Reshaping a minibinder against an Acidimicrobiia polyketide cyclase

The binder covers a hydrophobic, phenylalanine-rich helical patch on a polyketide cyclase from an Acidimicrobiia bacterium. Arginines from a nearby strand and loops line its edge. None of these binders has been made or tested, so all structures and binding effects are predictions.

Target: MPVVNKTVTISRPPEEVFDYLAAFETTAEWDPGIVEATRTSDGPIGVGSTFDLVSDFRGRKVPVTYEITEYERPSRFVIVGTNPRFTGIDEIRFSPDGDGTRVDYTADFRMQGFAKLFEPFMGGMFEKLSVEAMEGLKETLG

Starting binder: HLSPKQRREIRRLLRMIELGKRRLKILIRALEEAEKKGSPEAKKEAEMLKEFIEIMKEIIKMLIEAIREVMQ

A model of the two together, with the target as the first chain:
């Protein structure tokens, strides 16, 4: 399965960047591929926090349920997205970069059944989507 | 008048188109089999396969357009 790694630098402190991203419903504000994002769990963000996202891929709405499975504020969290056809495991790391933050985003995408037929085409598509998402994050947070 | 780099990119894109066409055939055959069954589970699978067929057609179209852009 494709593994995508992207790095972006943001001119905000790690705690601020971490907290924004870990509140995963904010994805609709910065990722142009996400049309809806809703927090579905109660309480403070941490392990077990859940979110319902809807992505728009070329006019097709793709619902994905996300759950935070690892949470180390302000340096790292892991969030797992699922629907019947795939599982995506996203690890996001945050480190100081001068007065700002370096964000390292790793996505491991595992497709099931007939969706596997798309794997050879996913690398270029994920690359483009990842670049657009990281540009959106940088524009939103600076 | 095409550079060696452009020719390599076109060959790569043509290979991806051919792969897409082969996988499209797999999806179409699977849809035909699901439609023969007619059970509620098979009807849901057929709906998913119809969507996958359209997505694969779009991928092939994008690859064809990418060749045209390289040739410019």
């Amino acid at each position: 399965m494709p593994v995508v790694n992207k790095t972006v630098t943001i001119s905000r402190p790690p705690e601020e960047v971490f907290d924004y991203l870990a509140a995963f419903e904010t994805t609709a504000e910065w990722d142009p591929g996400i049309v809806e994002a809703t927090r579905t769990s109660d309480g403070p963000i941490g392990v077990g926090s859940t979110f319902d996202l809807v992505s728009d891929f070329r006019g097709r709405k793709v619902p994905v349920t996300y759950e935070i499975t690892e949470y180390e504020r302000p340096s790292r969290f892991v969030i797992v997205g699922t629907n019947p056809r795939f599982t995506g495991i996203d690890e996001i790391r945050f480190s100081p970069d001068g007065d700002g933050t370096r964000v390292d985003y790793t996505a491991d995408f595992r497709m099931q059944g007939f969706a596997k037929l798309f794997e050879p085409f996913m690398g270029g598509m994920f690359e483009k989507l990842s670049v657009e998402a990281m540009e959106g994050l940088k524009e939103t947070l600076g | 008048h095409l550079s060696p780099k452009q020719r390599r990119e076109i060959r790569r894109l043509l290979r991806m188109i051919e792969l897409g066409k082969r996988r499209l055939k797999i999806l179409i055959r699977a849809l035909e089999e699901a439609e023969k069954k007619g059970s509620p589970e098979a009807k849901k699978e057929a709906e998913m396969l119809k969507e996958f067929i359209e997505i694969m057609k779009e991928i092939i179209k994008m690859l064809i357009e990418a060749i045209r852009e390289v040739m410019q």

The binder's two helices lie over target residues F114, L117, F118, P120 and F121, and the second also reaches target R58, R60 and R85. Every mutation is in the binder, and each mutant is compared with the parent, the best design up to that point.

L27W+F52Y+I59N changes residues that all lie against target F118. L27 also touches target F114 and L117, F52 touches R85, F114 and A115, and I59 touches F121. Predicted affinity is much lower, and no reliable complex emerges. Tryptophan may crowd the patch, while asparagine puts a polar amide against aromatic rings.

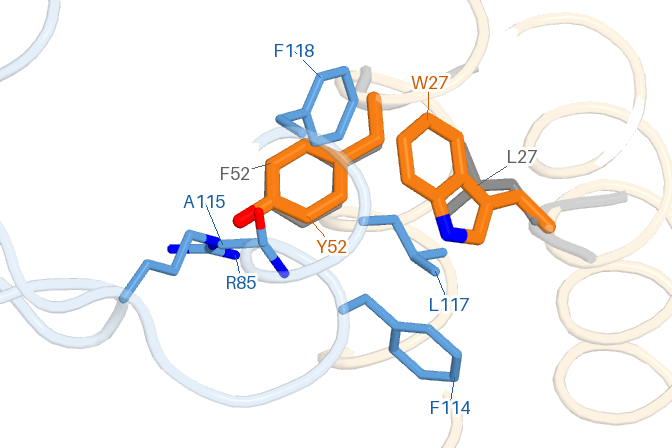
Binder F52Y and L27W overlaid on the parent's pose near target R85, F114, L117 and F118, with old side chains gray, new ones orange and target residues blue. In every panel, a dashed line is a polar contact in that particular model; a bond that most other predictions lack is treated as absent in the text.

In L19I+E45K+F52Y, L19 starts against target P120 and F121, E45 grazes F114, and F52 sits between R85 and the patch. Predicted binding is essentially unchanged. I19 keeps the leucine's contacts, K45 rests on target F114, and Y52 adds a hydrogen bond to target R85, while binder E54 gains a salt bridge to target R60. Tyrosine evidently fits here, but extra contacts need not add up to a better design.

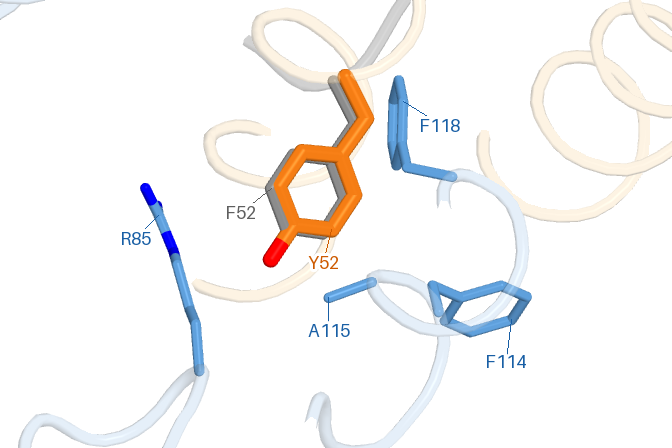
Binder F52Y beside target R85, F114, A115 and F118.

F52I+I55Y+I59W rebuilds the face of the second helix that meets target F118, including I55, which also touches target R60. The mutant is far inferior by the score, with no dependable binding position. Removing one ring and adding others farther along the helix probably spoils the fit.

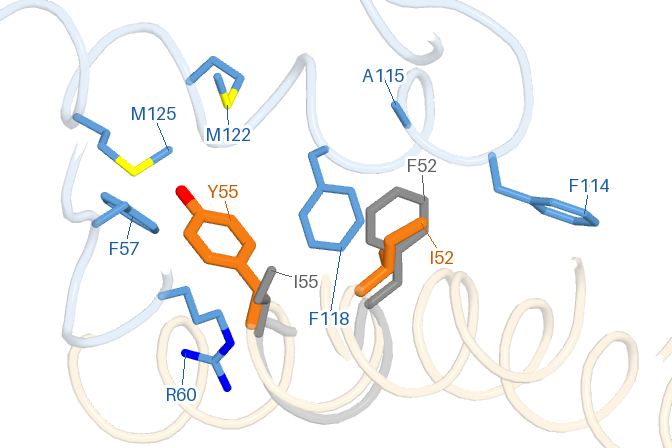
Binder F52I and I55Y overlaid on the parent's pose near target R60, F114 and F118.

L19Y+E45W+F52P puts large rings at the contacts with target P120, F121 and F114, and proline in place of the phenylalanine beside target R85. Predicted binding is sharply reduced, and the pose is uncertain. Proline is a natural suspect because it cannot donate the backbone hydrogen bond a helix needs, though the rings may contribute.

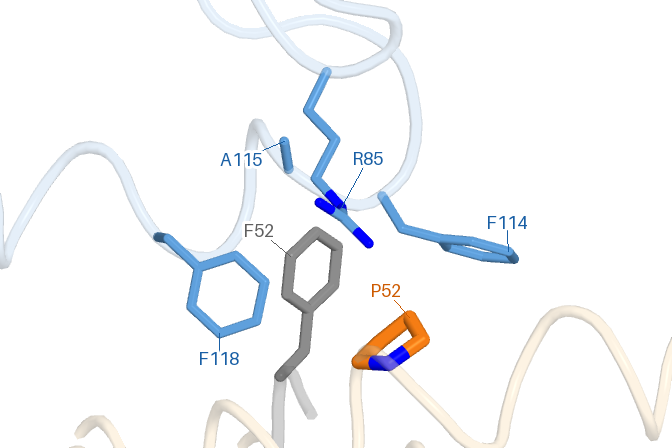
Binder F52P with target R85, F114, A115 and F118.

L19H+L27W+I59V alters the aliphatic side chains covering target P120 and F121 (L19), F114, L117 and F118 (L27), and F118 and F121 (I59). The combination is expected to hurt badly and yields no convincing complex. Its recurrence makes L27W suspect, but a more polar histidine and a shorter valine could also loosen the packing on target F121.

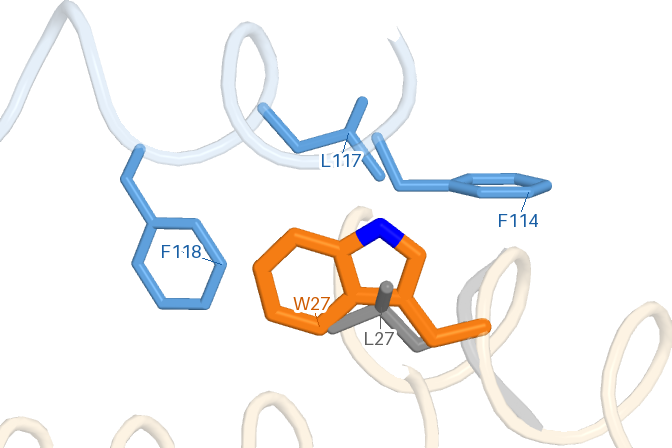
Binder L27W overlaid on the parent's pose beside target F114, L117 and F118.

R23Y+L27P+I55V replaces binder R23, which hydrogen-bonds to the backbone of target L117 and lies along L117 and P120, together with the neighbors of target F118 at 27 and 55. Predicted affinity is far lower, with no trustworthy pose. Tyrosine is unlikely to reproduce the arginine's bond, and proline probably distorts the first helix.

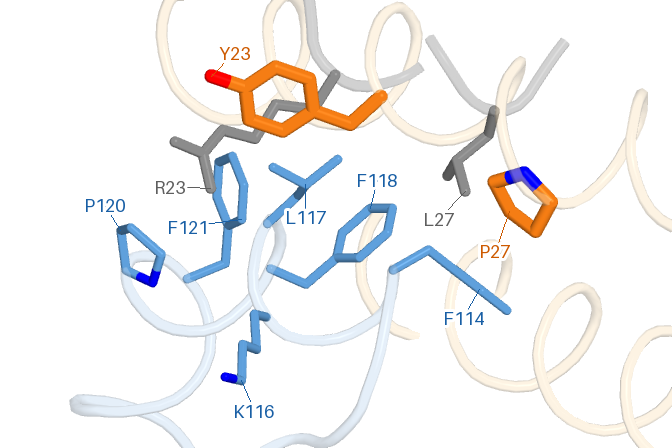
Binder R23Y and L27P near target F114, L117, F118 and P120.

M56S+I59E+M62Q changes M56 and I59, both against target F118 and F121, and M62, which brushes target R58. By the score it is greatly inferior, and the binder finds no settled position. Serine likely leaves a gap, and burying glutamate against phenylalanines costs it water without supplying a partner charge.

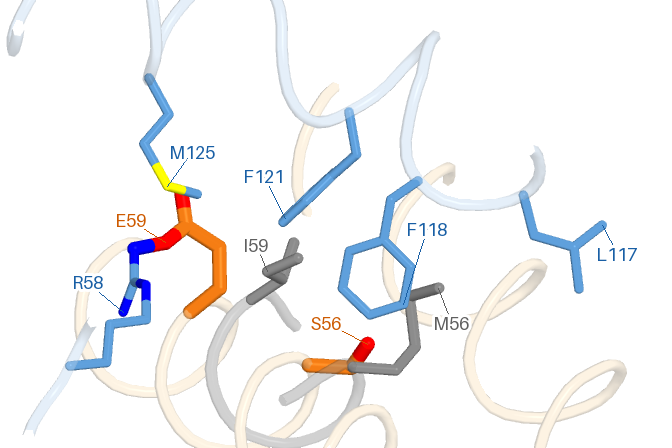
Binder I59E and M56S near target L117, F118 and F121.

For M16Q+G20A+I64R, M16 begins on target P120 and F121, G20 scarcely reaches F121, and I64 has no lasting target contact. Predicted binding stays about level. Q16 hydrogen-bonds to the backbone of target P120 and still touches F121, A20 meets F121, and R64 stays clear. Binder M56 also reaches target L117. The new bond may simply offset lost hydrophobic contact.

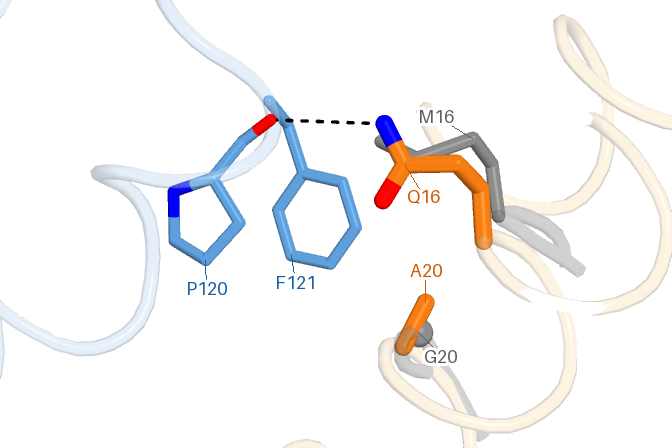
Binder M16Q and G20A beside target P120 and F121.

A30D+E58K+M62L affects A30, which rests on target F114, E58, which forms salt bridges with target R58 and R60, and M62, at the fringe of R58. Predicted binding is greatly reduced, and no pose is reliable. Lysine plausibly turns attraction to the arginines into repulsion, while aspartate brings charge to a hydrophobic contact.

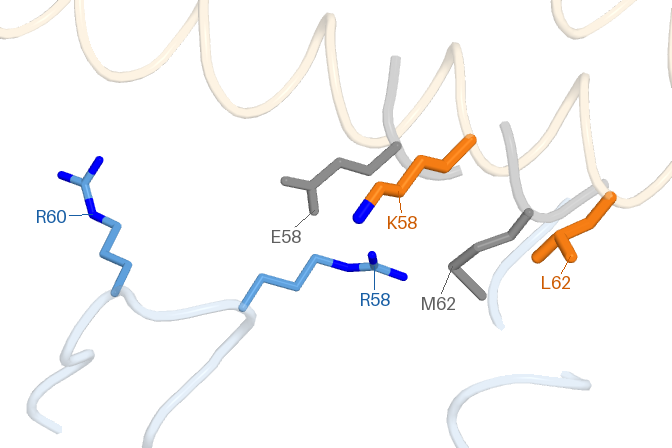
Binder E58K and M62L with target R58 and R60.

M16Q+M48E+F52D changes the methionine on target P120 and F121, another that grazes R85 and F114, and the phenylalanine between R85 and the patch. Predicted affinity is higher, and this mutant becomes the parent. D52 forms a salt bridge with target R85 and still touches F118, E48 makes a backbone hydrogen bond with R85, and Q16 again bonds to P120. Target R60 trades its salt bridge with binder E58 for one with E54. Since M16Q appeared in a neutral mutant, the acids near R85 are the likelier cause, though neither is tested alone.

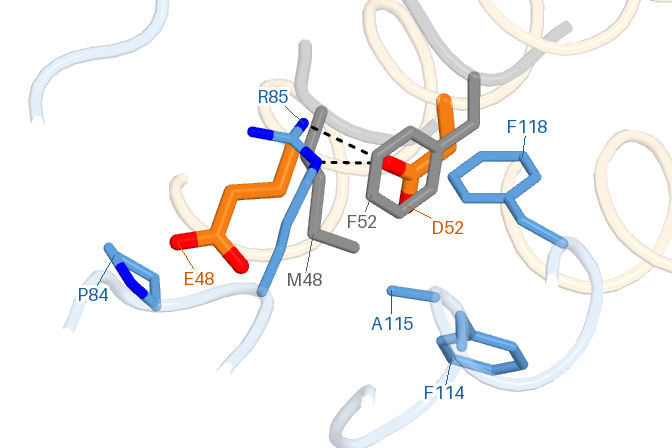
Binder F52D and M48E near target R85, F114 and F118.

L19M+E48Y+E58D revises L19 on target P120 and F121, E48 at target R85, and E58, which pairs with target R58. The result is inferior by the score. M19 and D58 keep their predecessors' contacts, and Y48 keeps the backbone bond while lying against R85. However, binder Q16 loses its hold on target P120 and F121, and binder E51 loses a salt bridge to target R60. These losses, or the missing charge near R85, may explain the decline.

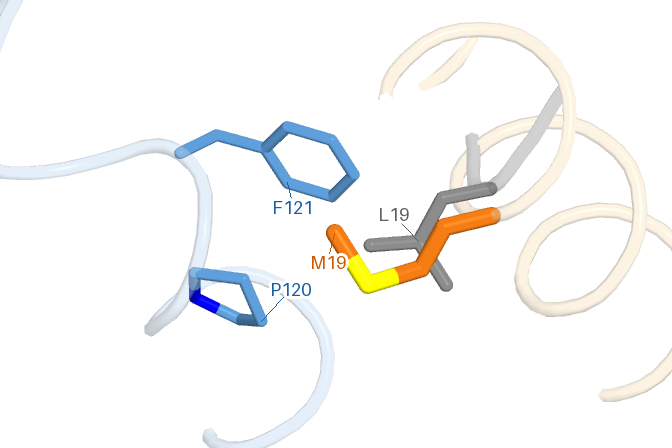
Binder L19M beside target P120 and F121.

L49A+D52Y+M56F shrinks the leucine on target F114, replaces the aspartate paired with R85, and enlarges the methionine on L117, F118 and F121. Predicted affinity is much lower. A49 and F56 keep the same neighbors, and Y52 spreads over target R85, F114, A115 and F118. The salt bridge is gone, as are the hydrogen bonds of binder Q16 and E48. Tyrosine was tolerated in place of phenylalanine, so the cost may lie in giving up aspartate or in the accompanying size changes.

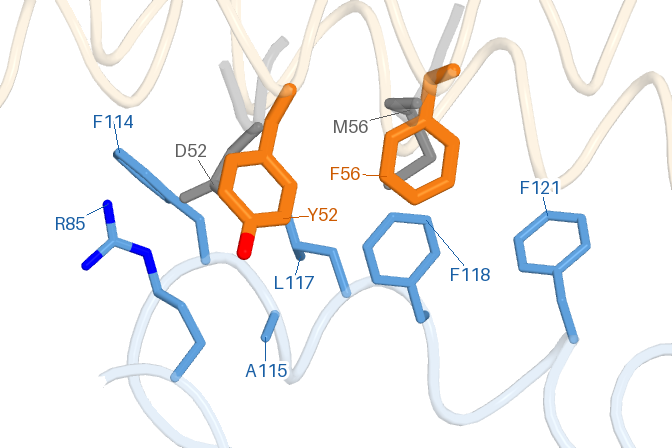
Binder D52Y and M56F near target R85, F114, F118 and F121.

In E45N+I59K+M62Q, E45 lightly touches target F114, I59 covers F118 and F121, and M62 lies on F57 and R58. These mutations are expected to hurt severely, and the modelled complex is unreliable. Lysine at 59 probably forces charge into the hydrophobic center, although the loss of methionine may matter too.

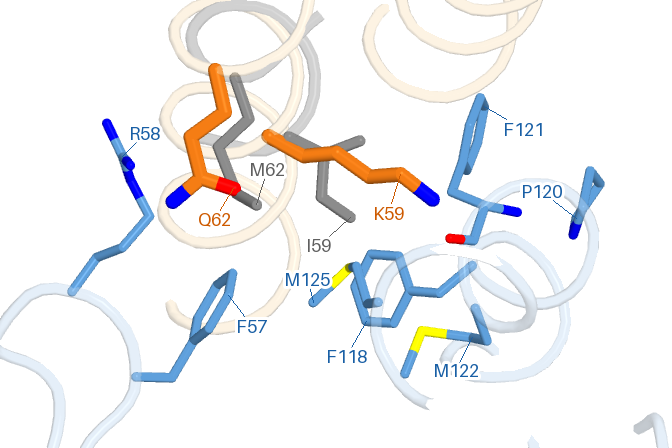
Binder I59K and M62Q overlaid on the parent's pose near target F57, R58, F118 and F121.

E33A+A66E+R68E changes positions with no persistent target contact. Predicted binding is improved, and this mutant becomes the parent. The new residues also make no lasting contact, and binder M62 leaves target F57, so the contacts do not explain the gain. A more negative binder might suit the arginine-lined site, or the helices might be more stable.

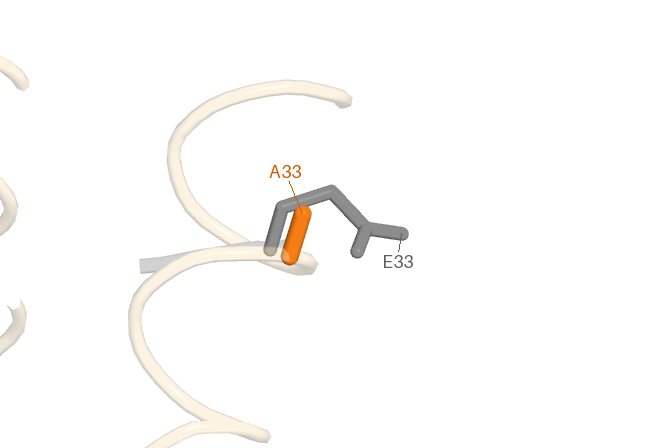
Binder E33A, with no target residue close enough to be drawn.

G20I+I26W+L49M involves G20, barely in reach of target F121, I26 on L117, and L49 on F114. Predicted affinity is far lower. I20 touches target F118 and F121, while W26 and M49 keep the old partners. Binder R23 shifts its packing from target L117 and P120 to F118 and F121, and binder L19 leaves P120. The added bulk seems to push the first helix out of its seat.

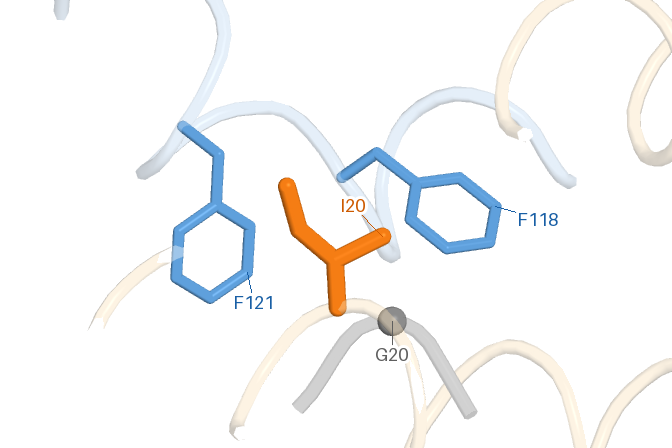
Binder G20I beside target F118 and F121.

L19I+I59K+K61E changes L19 on target P120 and F121, I59 on F118 and F121, and K61, which skims target R58. Predicted binding is heavily reduced, with no credible pose. L19I was tolerated earlier and glutamate should suit a nearby arginine, so lysine at 59 is the likeliest cause.

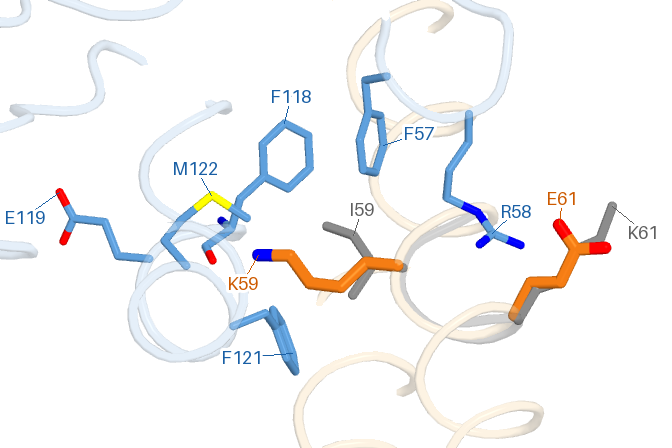
Binder I59K and K61E overlaid on the parent's pose near target R58, F118 and F121.

E45D+E54Y+E58D replaces glutamates that touch target F114, R60, and F57 and R58, respectively. The mutant is about equal by the score, and the parent stays. D45 loses touch with F114, Y54 lies on R60, and D58 keeps the salt bridge to R58 but leaves F57, which binder M62 now touches. These edge positions appear forgiving.

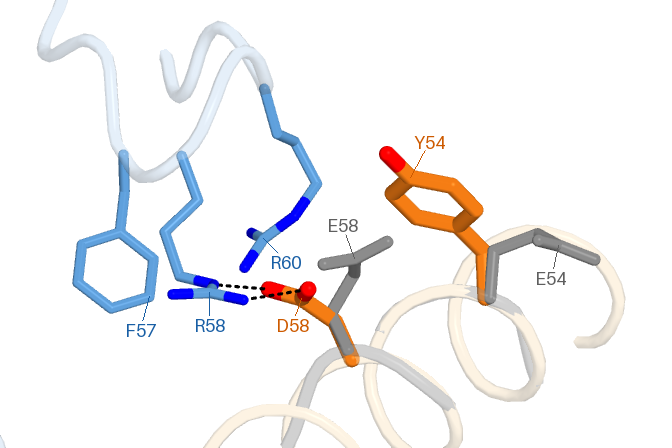
Binder E58D and E54Y near target F57, R58 and R60.

The best design carries M16Q+E33A+M48E+F52D+A66E+R68E. Its predicted affinity is far higher than the starting binder's, and its interface is modelled with confidence.

Final binder: HLSPKQRREIRRLLRQIELGKRRLKILIRALEAAEKKGSPEAKKEAEELKEDIEIMKEIIKMLIEEIEEVMQ

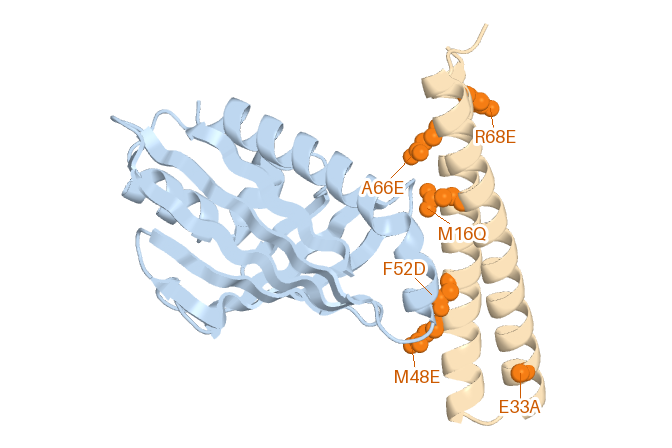
The final complex, with the target pale blue, the binder pale orange and side chains that differ from the start as orange spheres.

The predictions favor a snug nonpolar center, with binder L19, I26, L27, A30, L49, I55, M56, I59 and L63 covering target F114, L117, F118, P120 and F121. Beside it, binder R23 and Q16 supply hydrogen bonds to the target backbone at L117 and P120. At the rim, they favor acids facing the target's arginines: binder E48 and D52 at R85, E51 at R60, and E58 and E65 at R58.

They disfavor helical prolines, large side chains at binder positions 20, 26 and 27, a positive charge at 58, and polar or charged residues at 59. Every mutant that alters L27 or I59 fares far worse in the predictions, although each carries other mutations, so these lessons about single positions remain inferences.